Stepwise mutation of a minibinder against a bacterial DNA-binding protein

The target was a bacterial DNA-binding protein: MDKRKEEANRWLRQAENDLKTAGDMVEKENYNWACFVCQQAAEKALKSVYILRAESSEPVHSLFYLLRGDTKKGLKGIPELQNMTREAQELDKVYIPTRYPNGIPAGIPSEFYTKEDGEKCLRMARKIVGAVKKLF

The starting design was an 82-residue minibinder: SEEEERQRKIEELKERIDRQFEKQSKNMDDYYEKYGLEDNDDLMEFLSGGEASEEAIEEFERHMQEFAEALSRLYEKLNKLL

This is the structural model for those sequences.
């Protein structure tokens, strides 16, 4: 029990660190990476609730499914956060499937995402992470 | 009944969403293999470090754009039923 709560808190702290990194990337005009890190932050925050509640999230990466739940996937969801379905859906769109997750990567100079995209992703991720913190 | 039909449509849309995630995973796995990338750090260095050709960058952007557009259409339909 104490070990589970400690693990959930570690995941939430990682999400908060990712948000700080994403904010730094937006300030440095690295909007492509900022969007990816925002999605990662939200995913870690939502998974921290599953850990806190002793529920399986399995290898699900969709924020929509983590938030809303799904019987076939064995996901109970997070009923308290249902008002954030749109934010979860939007961040799903910037998800980059990874083969082997690693530390913080270098910036992206390409113009794939704009400043508006980066700022929007940051606002949405901050909203989700902030709401998760209230459940602790 | 109308409720049974609504639930059937929701499940069909969810299956399409799942296939989009699976397709994107395959597309990116193929992309990683094609350019010798092992992880997201390699991907970001490849795209940012001047190693990627215009064609490679456009290919990555196309995968991301197509995924985002497909999800947008599916989530719009799903949200009308939720």
């Amino acid at each position: 029990m104490d070990k589970r709560k400690e693990e959930a808190n570690r995941w939430l702290r990682q999400a908060e660190n990712d948000l700080k990194t994403a904010g730094d990337m937006v300030e440095k005009e690295n909007y492509n990476w900022a969007c990816f890190v925002c999605q990662q932050a939200a995913e870690k925050a939502l998974k921290s609730v599953y850990i806190l509640r002793a529920e399986s999230s399995e290898p699900v990466h969709s924020l929509f499914y983590l938030l809303r739940g799904d019987t076939k996937k064995g996901l109970k969801g997070i009923p308290e956060l249902q008002n954030m379905t749109r934010e979860a859906q939007e961040l799903d769109k910037v998800y980059i499937p990874t083969r082997y997750p690693n530390g913080i990567p270098a910036g992206i100079p390409s113009e794939f995402y704009t400043k508006e995209d980066g700022e929007k992703c940051l606002r949405m991720a901050r909203k989700i992470v902030g709401a998760v913190k209230k459940l602790f | 009944s109308e409720e049974e039909e609504r639930q059937r449509k929701i499940e069909e849309l969810k299956e399409r969403i799942d296939r989009q995630f699976e397709k994107q995973s395959k597309n990116m796995d193929d992309y990683y293999e094609k350019y010798g990338l092992e992880d997201n750090d390699d991907l970001m260095e490849f795209l940012s470090g001047g190693e990627a050709s215009e064609e490679a960058i456009e290919e990555f952007e196309r995968h991301m754009q197509e995924f985002a557009e497909a999800l947008s259409r599916l989530y719009e339909k799903l949200n009308k039923l939720l």

All structures were computed, and each change in binding is a model's assessment of that variant's interface, not a measurement.

The first step changed binder glutamate 38 to valine and leucine 82 to tyrosine. Both lay in loops, Glu38 grazing target Arg99 and Tyr100, and Leu82 resting on target Phe64. Predicted binding was essentially unchanged, and the starting design was retained. Val38 met target Tyr100, and Tyr82 reached target Arg68 as well as Phe64, but these contacts apparently added little.

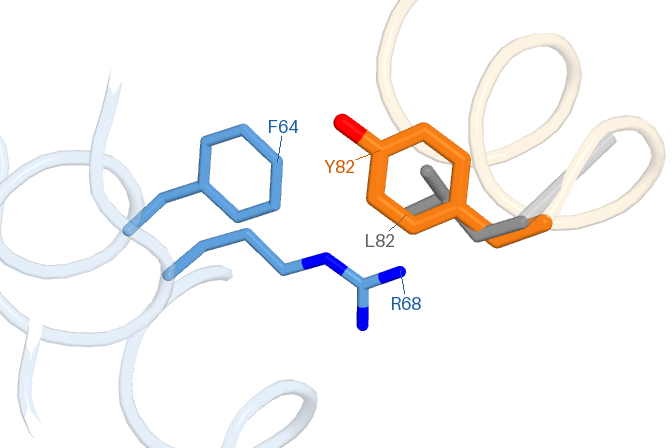
Leucine 82 to tyrosine, with the old side chain in gray, the new one in orange, and target Phe64 and Arg68 in blue. The close-ups each come from a single predicted structure, whose polar contacts are dashed; only those that persist from model to model count as bonds in the text.

The second step changed binder glutamate 38 to tryptophan and glutamate 61, which lay against target Phe112 from helix 3, to leucine. The variant was a comparable predicted binder and was set aside. Trp38 only brushed target Arg99, and Leu61 stayed on target Phe112, suggesting that the added hydrophobic surface found little new to cover.

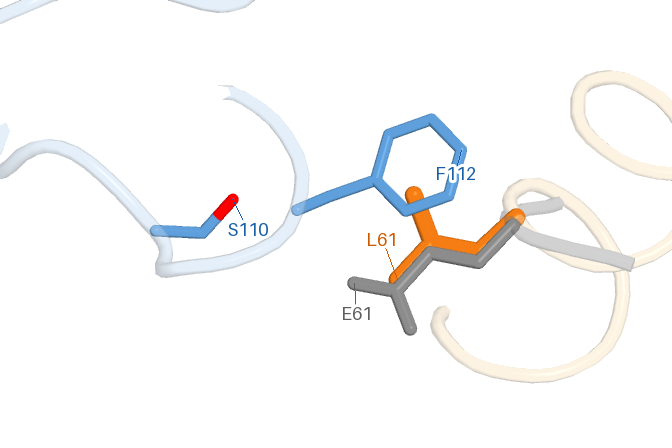
Glutamate 61 to leucine, with target Ser110 and Phe112.

Next, binder aspartate 39 was mutated to asparagine and aspartate 41 to glycine. Asp39, in a loop, contacted target Tyr100, while Asp41, in helix 2, skimmed target Asn102, Gly103 and Ile104. Predicted binding was stronger, and this became the best design so far. Asn39 contacted target Arg99 and Tyr100, and Gly41 sat lightly against target Trp33, Gly103 and Pro105. Shedding two carboxylates, which are costly to bury, may have eased the approach to the target loop, although the mutations were not tested separately.

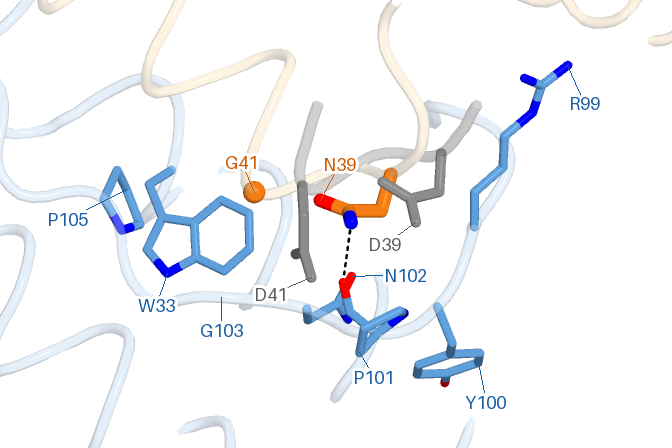
Aspartate 39 to asparagine and aspartate 41 to glycine, with target Trp33, Arg99 through Gly103, and Pro105.

On this background, binder alanine 68, a helix 3 residue in marginal contact with target Lys93, was changed to glutamine. The result was a poorer predicted binder and was discarded. Gln68 pressed against Lys93, while binder Phe67 lost its contact with target Tyr95, so the longer side chain may have nudged the helix.

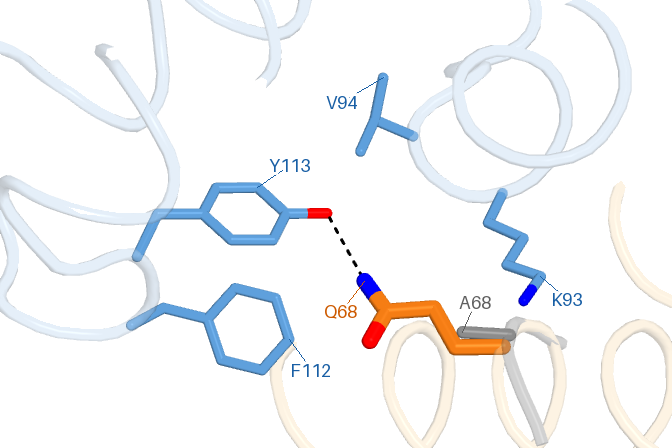
Alanine 68 to glutamine, with target Lys93, Val94, Phe112 and Tyr113.

The fifth step paired alanine 68 to tryptophan with methionine 44 to lysine. Binder Met44, in helix 2, nestled against target Asn32, Trp33, Phe36 and Pro105. Predicted binding was much weaker, and neither mutation was kept. The model could not place the binder reliably. A charge on an aromatic patch and extra bulk beside target Lys93 were both plausible causes.

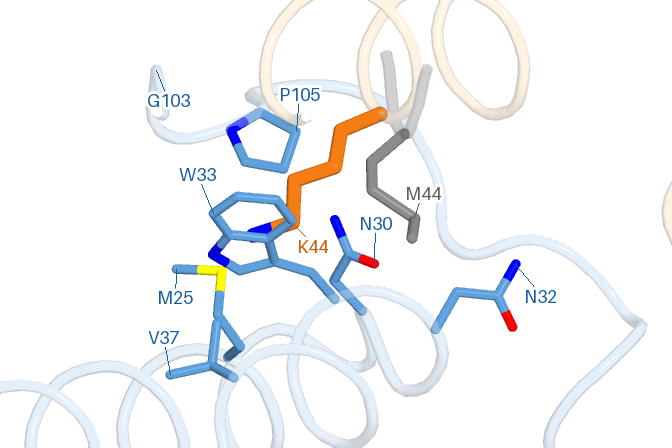
Methionine 44 to lysine, overlaid on the earlier pose, with target Asn32, Trp33 and Pro105.

Binder leucine 82, which rested on target Phe64, was then changed to lysine. This gave a far poorer predicted binder, which was dropped. No dependable binding arrangement emerged. Since tyrosine had been tolerated here, the likely difficulty was a positive charge beside hydrophobic Phe64 and near target Arg68.

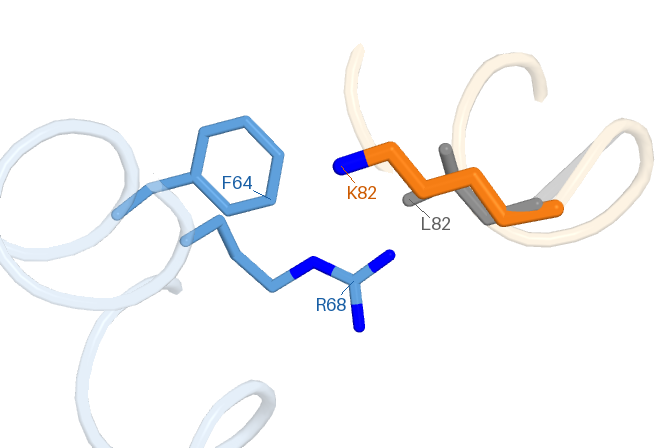
Leucine 82 to lysine, overlaid on the earlier pose, with target Phe64 and Arg68.

The seventh step changed binder isoleucine 17, which leaned on target Tyr65 from helix 1, to valine. Predicted binding became much weaker, and isoleucine stayed. The binder shifted, bringing Val17 to target Trp33. Binder Lys14 lost its salt bridge to target Asp70, and binder Asp18 its hydrogen bond to target Tyr65. Isoleucine may help hold helix 1 in place, though one missing carbon hardly explains so large a change.

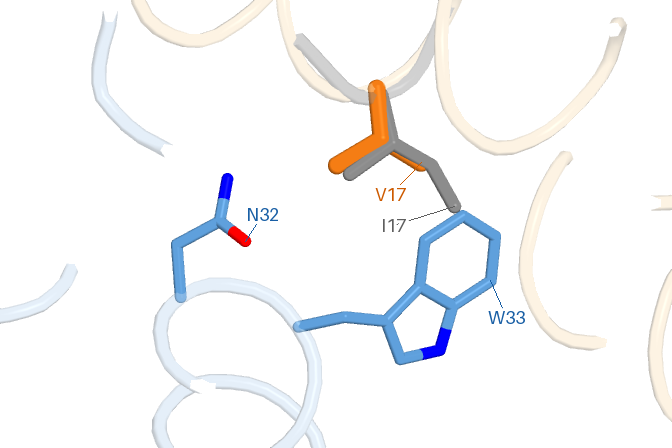
Isoleucine 17 to valine, with the old binder overlaid on the new pose beside target Asn32 and Trp33.

The following step mutated binder phenylalanine 21 to asparagine and phenylalanine 67 to methionine. Phe21, in helix 1, contacted target Ser62, Asp92 and Tyr95, and Phe67, in helix 3, contacted target Lys93 and Tyr95. A much poorer predicted binder resulted and was rejected. Its position on the target was uncertain. Losing both rings probably removed packing around Tyr95, but their separate shares are unknown.

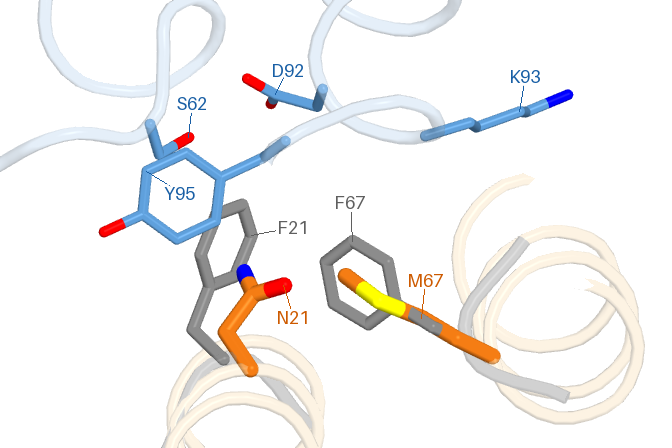
Phenylalanine 21 to asparagine and phenylalanine 67 to methionine, overlaid on the earlier pose, with target Ser62, Asp92, Lys93 and Tyr95.

In binder helix 1, serine 25 was then changed to aspartate and tyrosine 32 to phenylalanine. Ser25 grazed target Tyr95 and Pro97, and Tyr32 lay against target Arg99. Predicted binding held level, and the pair was not adopted. Asp25 hydrogen-bonded to Tyr95 and contacted Pro97, while Phe32 remained on Arg99. The cost of stripping water from the aspartate may have offset its new bond.

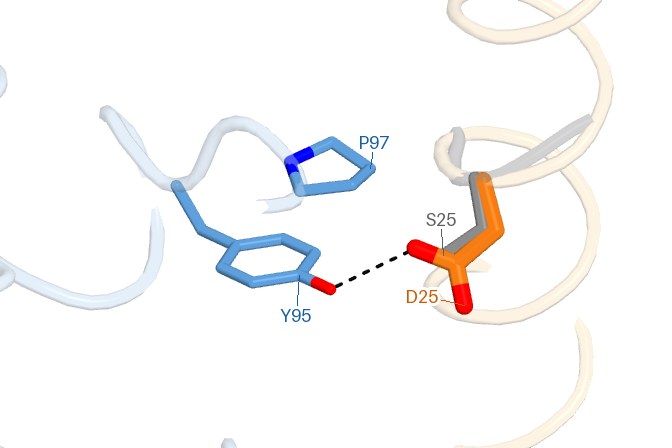
Serine 25 to aspartate, with target Tyr95 and Pro97.

The tenth step changed binder aspartate 29 to glutamate and asparagine 40 to tyrosine. Asp29 formed a salt bridge with target Arg99. Asn40, in helix 2, touched target Trp33 and Phe36 and hydrogen-bonded to the backbone of target Pro97 and Arg99. Predicted binding was weaker, so both mutations were dropped. Glu29 lost the salt bridge, and Tyr40 contacted target Trp33, Phe36, Gln40, Ile96 and Thr98 without the hydrogen bonds. Broader packing apparently did not replace the polar interactions.

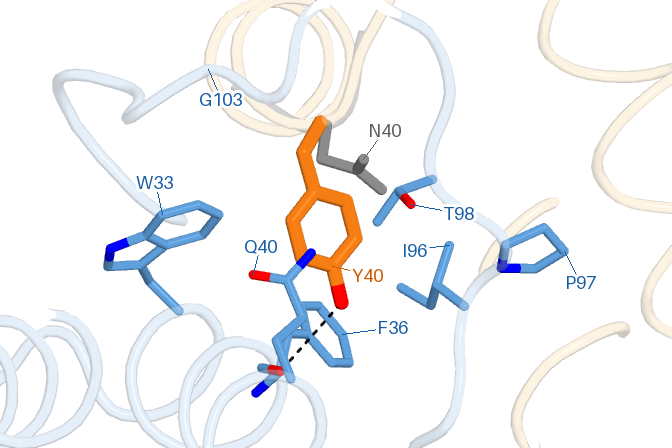
Asparagine 40 to tyrosine, with target Trp33, Phe36, Gln40, Ile96 and Thr98.

Binder alanine 68, at the edge of target Lys93, was next changed to tryptophan alone. The variant was a poorer predicted binder and was not kept. Trp68 lay on Lys93, but binder Ile17 and Asn40 lost contact with target Tyr65 and Trp33, respectively. As with glutamine, bulk here seemed to disturb packing elsewhere. The loss was smaller than in the fifth step, implying that Lys44 had added to that penalty.

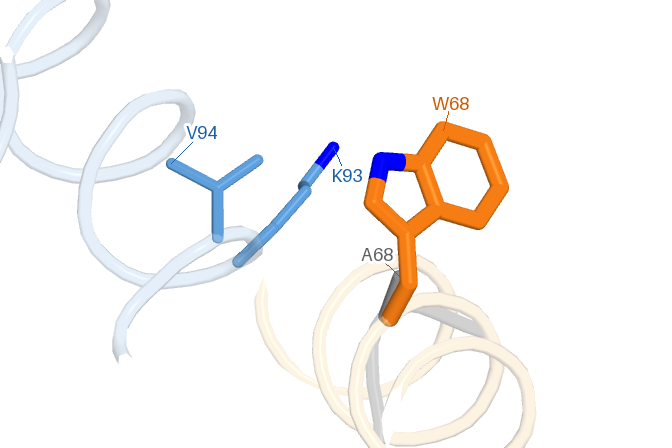
Alanine 68 to tryptophan, with target Lys93 and Val94.

The twelfth step mutated binder methionine 28, which contacted target Pro97 from helix 1, to isoleucine. This produced a better predicted binder, which became the best design so far. Ile28 still rested on Pro97, and binder Asn40 gained packing against target Arg99. The less flexible, branched side chain may have fitted the proline ring more snugly.

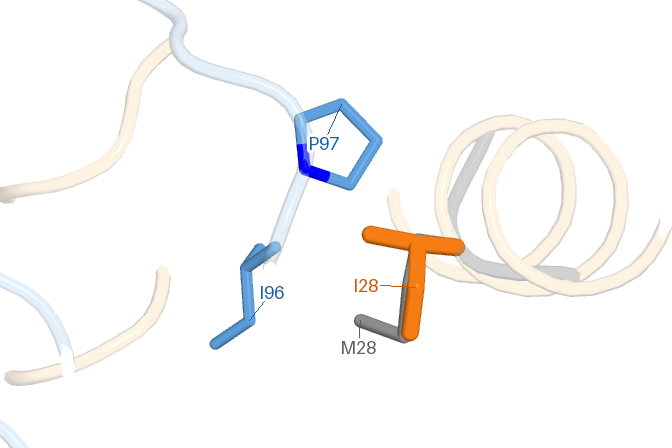
Methionine 28 to isoleucine, with target Ile96 and Pro97.

From that design, binder phenylalanine 21 was changed to lysine and phenylalanine 67 to histidine. Phe21 still touched target Ser62, Asp92 and Tyr95, and Phe67 touched target Lys93. Predicted binding was far weaker, and both phenylalanines were retained. The model found no convincing placement. Like the earlier replacement of this pair, the result suggested that at least one position needs a large nonpolar ring.

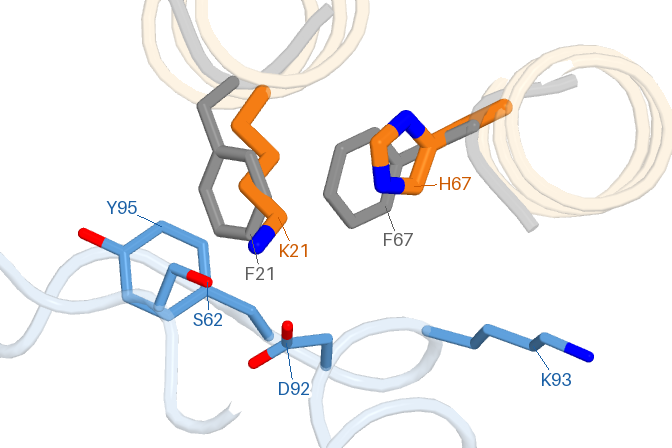
Phenylalanine 21 to lysine and phenylalanine 67 to histidine, overlaid on the earlier pose, with target Ser62, Asp92, Lys93 and Tyr95.

Another step changed binder asparagine 40 to lysine and alanine 68 to leucine. Asn40 sat against target Trp33, Phe36 and the adjacent loop, hydrogen-bonding to target Gln40 and the backbone of Pro97 and Arg99, while Ala68 grazed target Lys93. The variant, a much poorer predicted binder, was discarded. Its contacts could not be assigned with confidence. Lysine probably could not reproduce asparagine's hydrogen bonds, and leucine may have been too large for position 68.

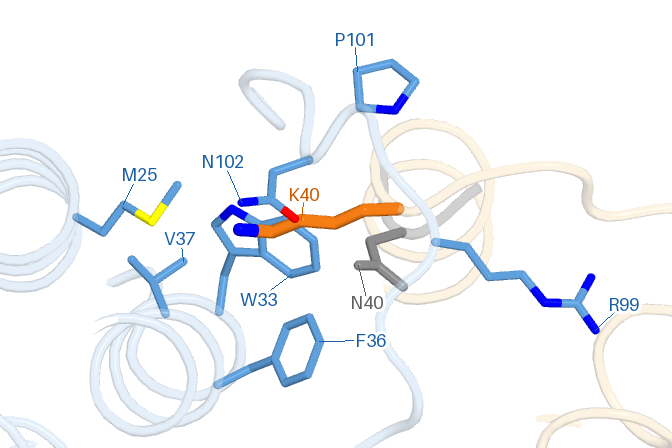
Asparagine 40 to lysine, overlaid on the earlier pose, with target Trp33, Phe36, Arg99 and Asn102.

Binder methionine 64, which contacted target Val94 and Ile96 from helix 3, was then mutated to lysine. Predicted binding was about the same, and methionine was kept. Lys64 lay against target Tyr113 instead, and binder Phe60 lost contact with target Phe112. The flexible lysine may have compensated by finding another surface.

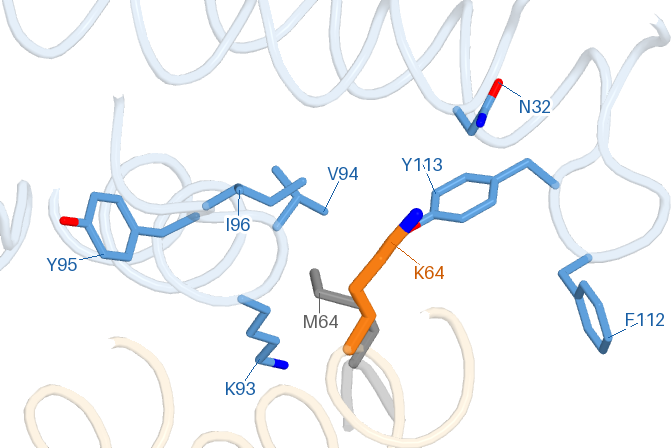
Methionine 64 to lysine, with target Val94, Ile96, Phe112 and Tyr113.

The sixteenth step changed binder asparagine 39 to aspartate and glycine 41 to aspartate, restoring the starting residues. Asn39 contacted target Arg99 and Pro101, and Gly41 made backbone-to-backbone hydrogen bonds with target Pro101 and Asn102. Predicted binding was much weaker, and the reversal was rejected. Asp39 returned to target Tyr100, Asp41 merely brushed target Ile104, and binder Asn40 lost its contact with target Phe36 and its bond to target Pro97. This supported the inference that a compact, uncharged segment fits this loop more closely.

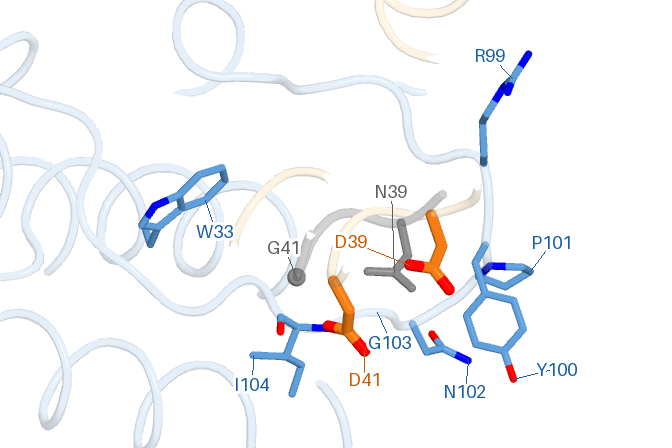
Glycine 41 to aspartate and asparagine 39 to aspartate, with target Trp33 and Arg99 through Ile104.

The best design overall carried Ile28, Asn39 and Gly41 and was a far better predicted binder than the start, with a confidently modelled interface: SEEEERQRKIEELKERIDRQFEKQSKNIDDYYEKYGLENNGDLMEFLSGGEASEEAIEEFERHMQEFAEALSRLYEKLNKLL

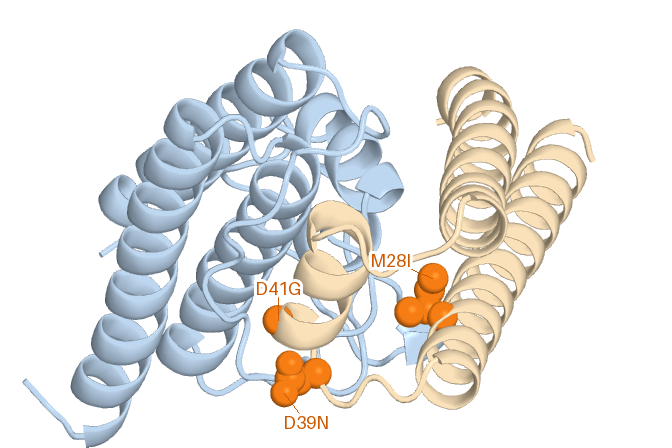
The whole final complex, with the target in pale blue, the binder in pale orange, and side chains that differ from the start as orange spheres.

The predictions favored a close fit to the target loop from Pro97 to Asn102, with binder Ile28 on the proline and an uncharged Asn39, Asn40 and Gly41 segment hydrogen-bonding to the loop backbone. They also favored hydrophobic binder side chains: Ile17 on target Tyr65, Met44 on target Trp33, leucine or tyrosine at 82 on target Phe64, and Phe21 and Phe67, tested only together, around target Asp92, Lys93 and Tyr95. Binder position 68 fared best as a small alanine, whereas the mutations tried at 25, 32, 38, 61 and 64 made little difference. The predictions argued against lysine at binder position 44 or 82, paired aspartates at 39 and 41, a shorter side chain at 17 and, on the evidence of double mutations alone, replacing Asn40 or the two phenylalanines.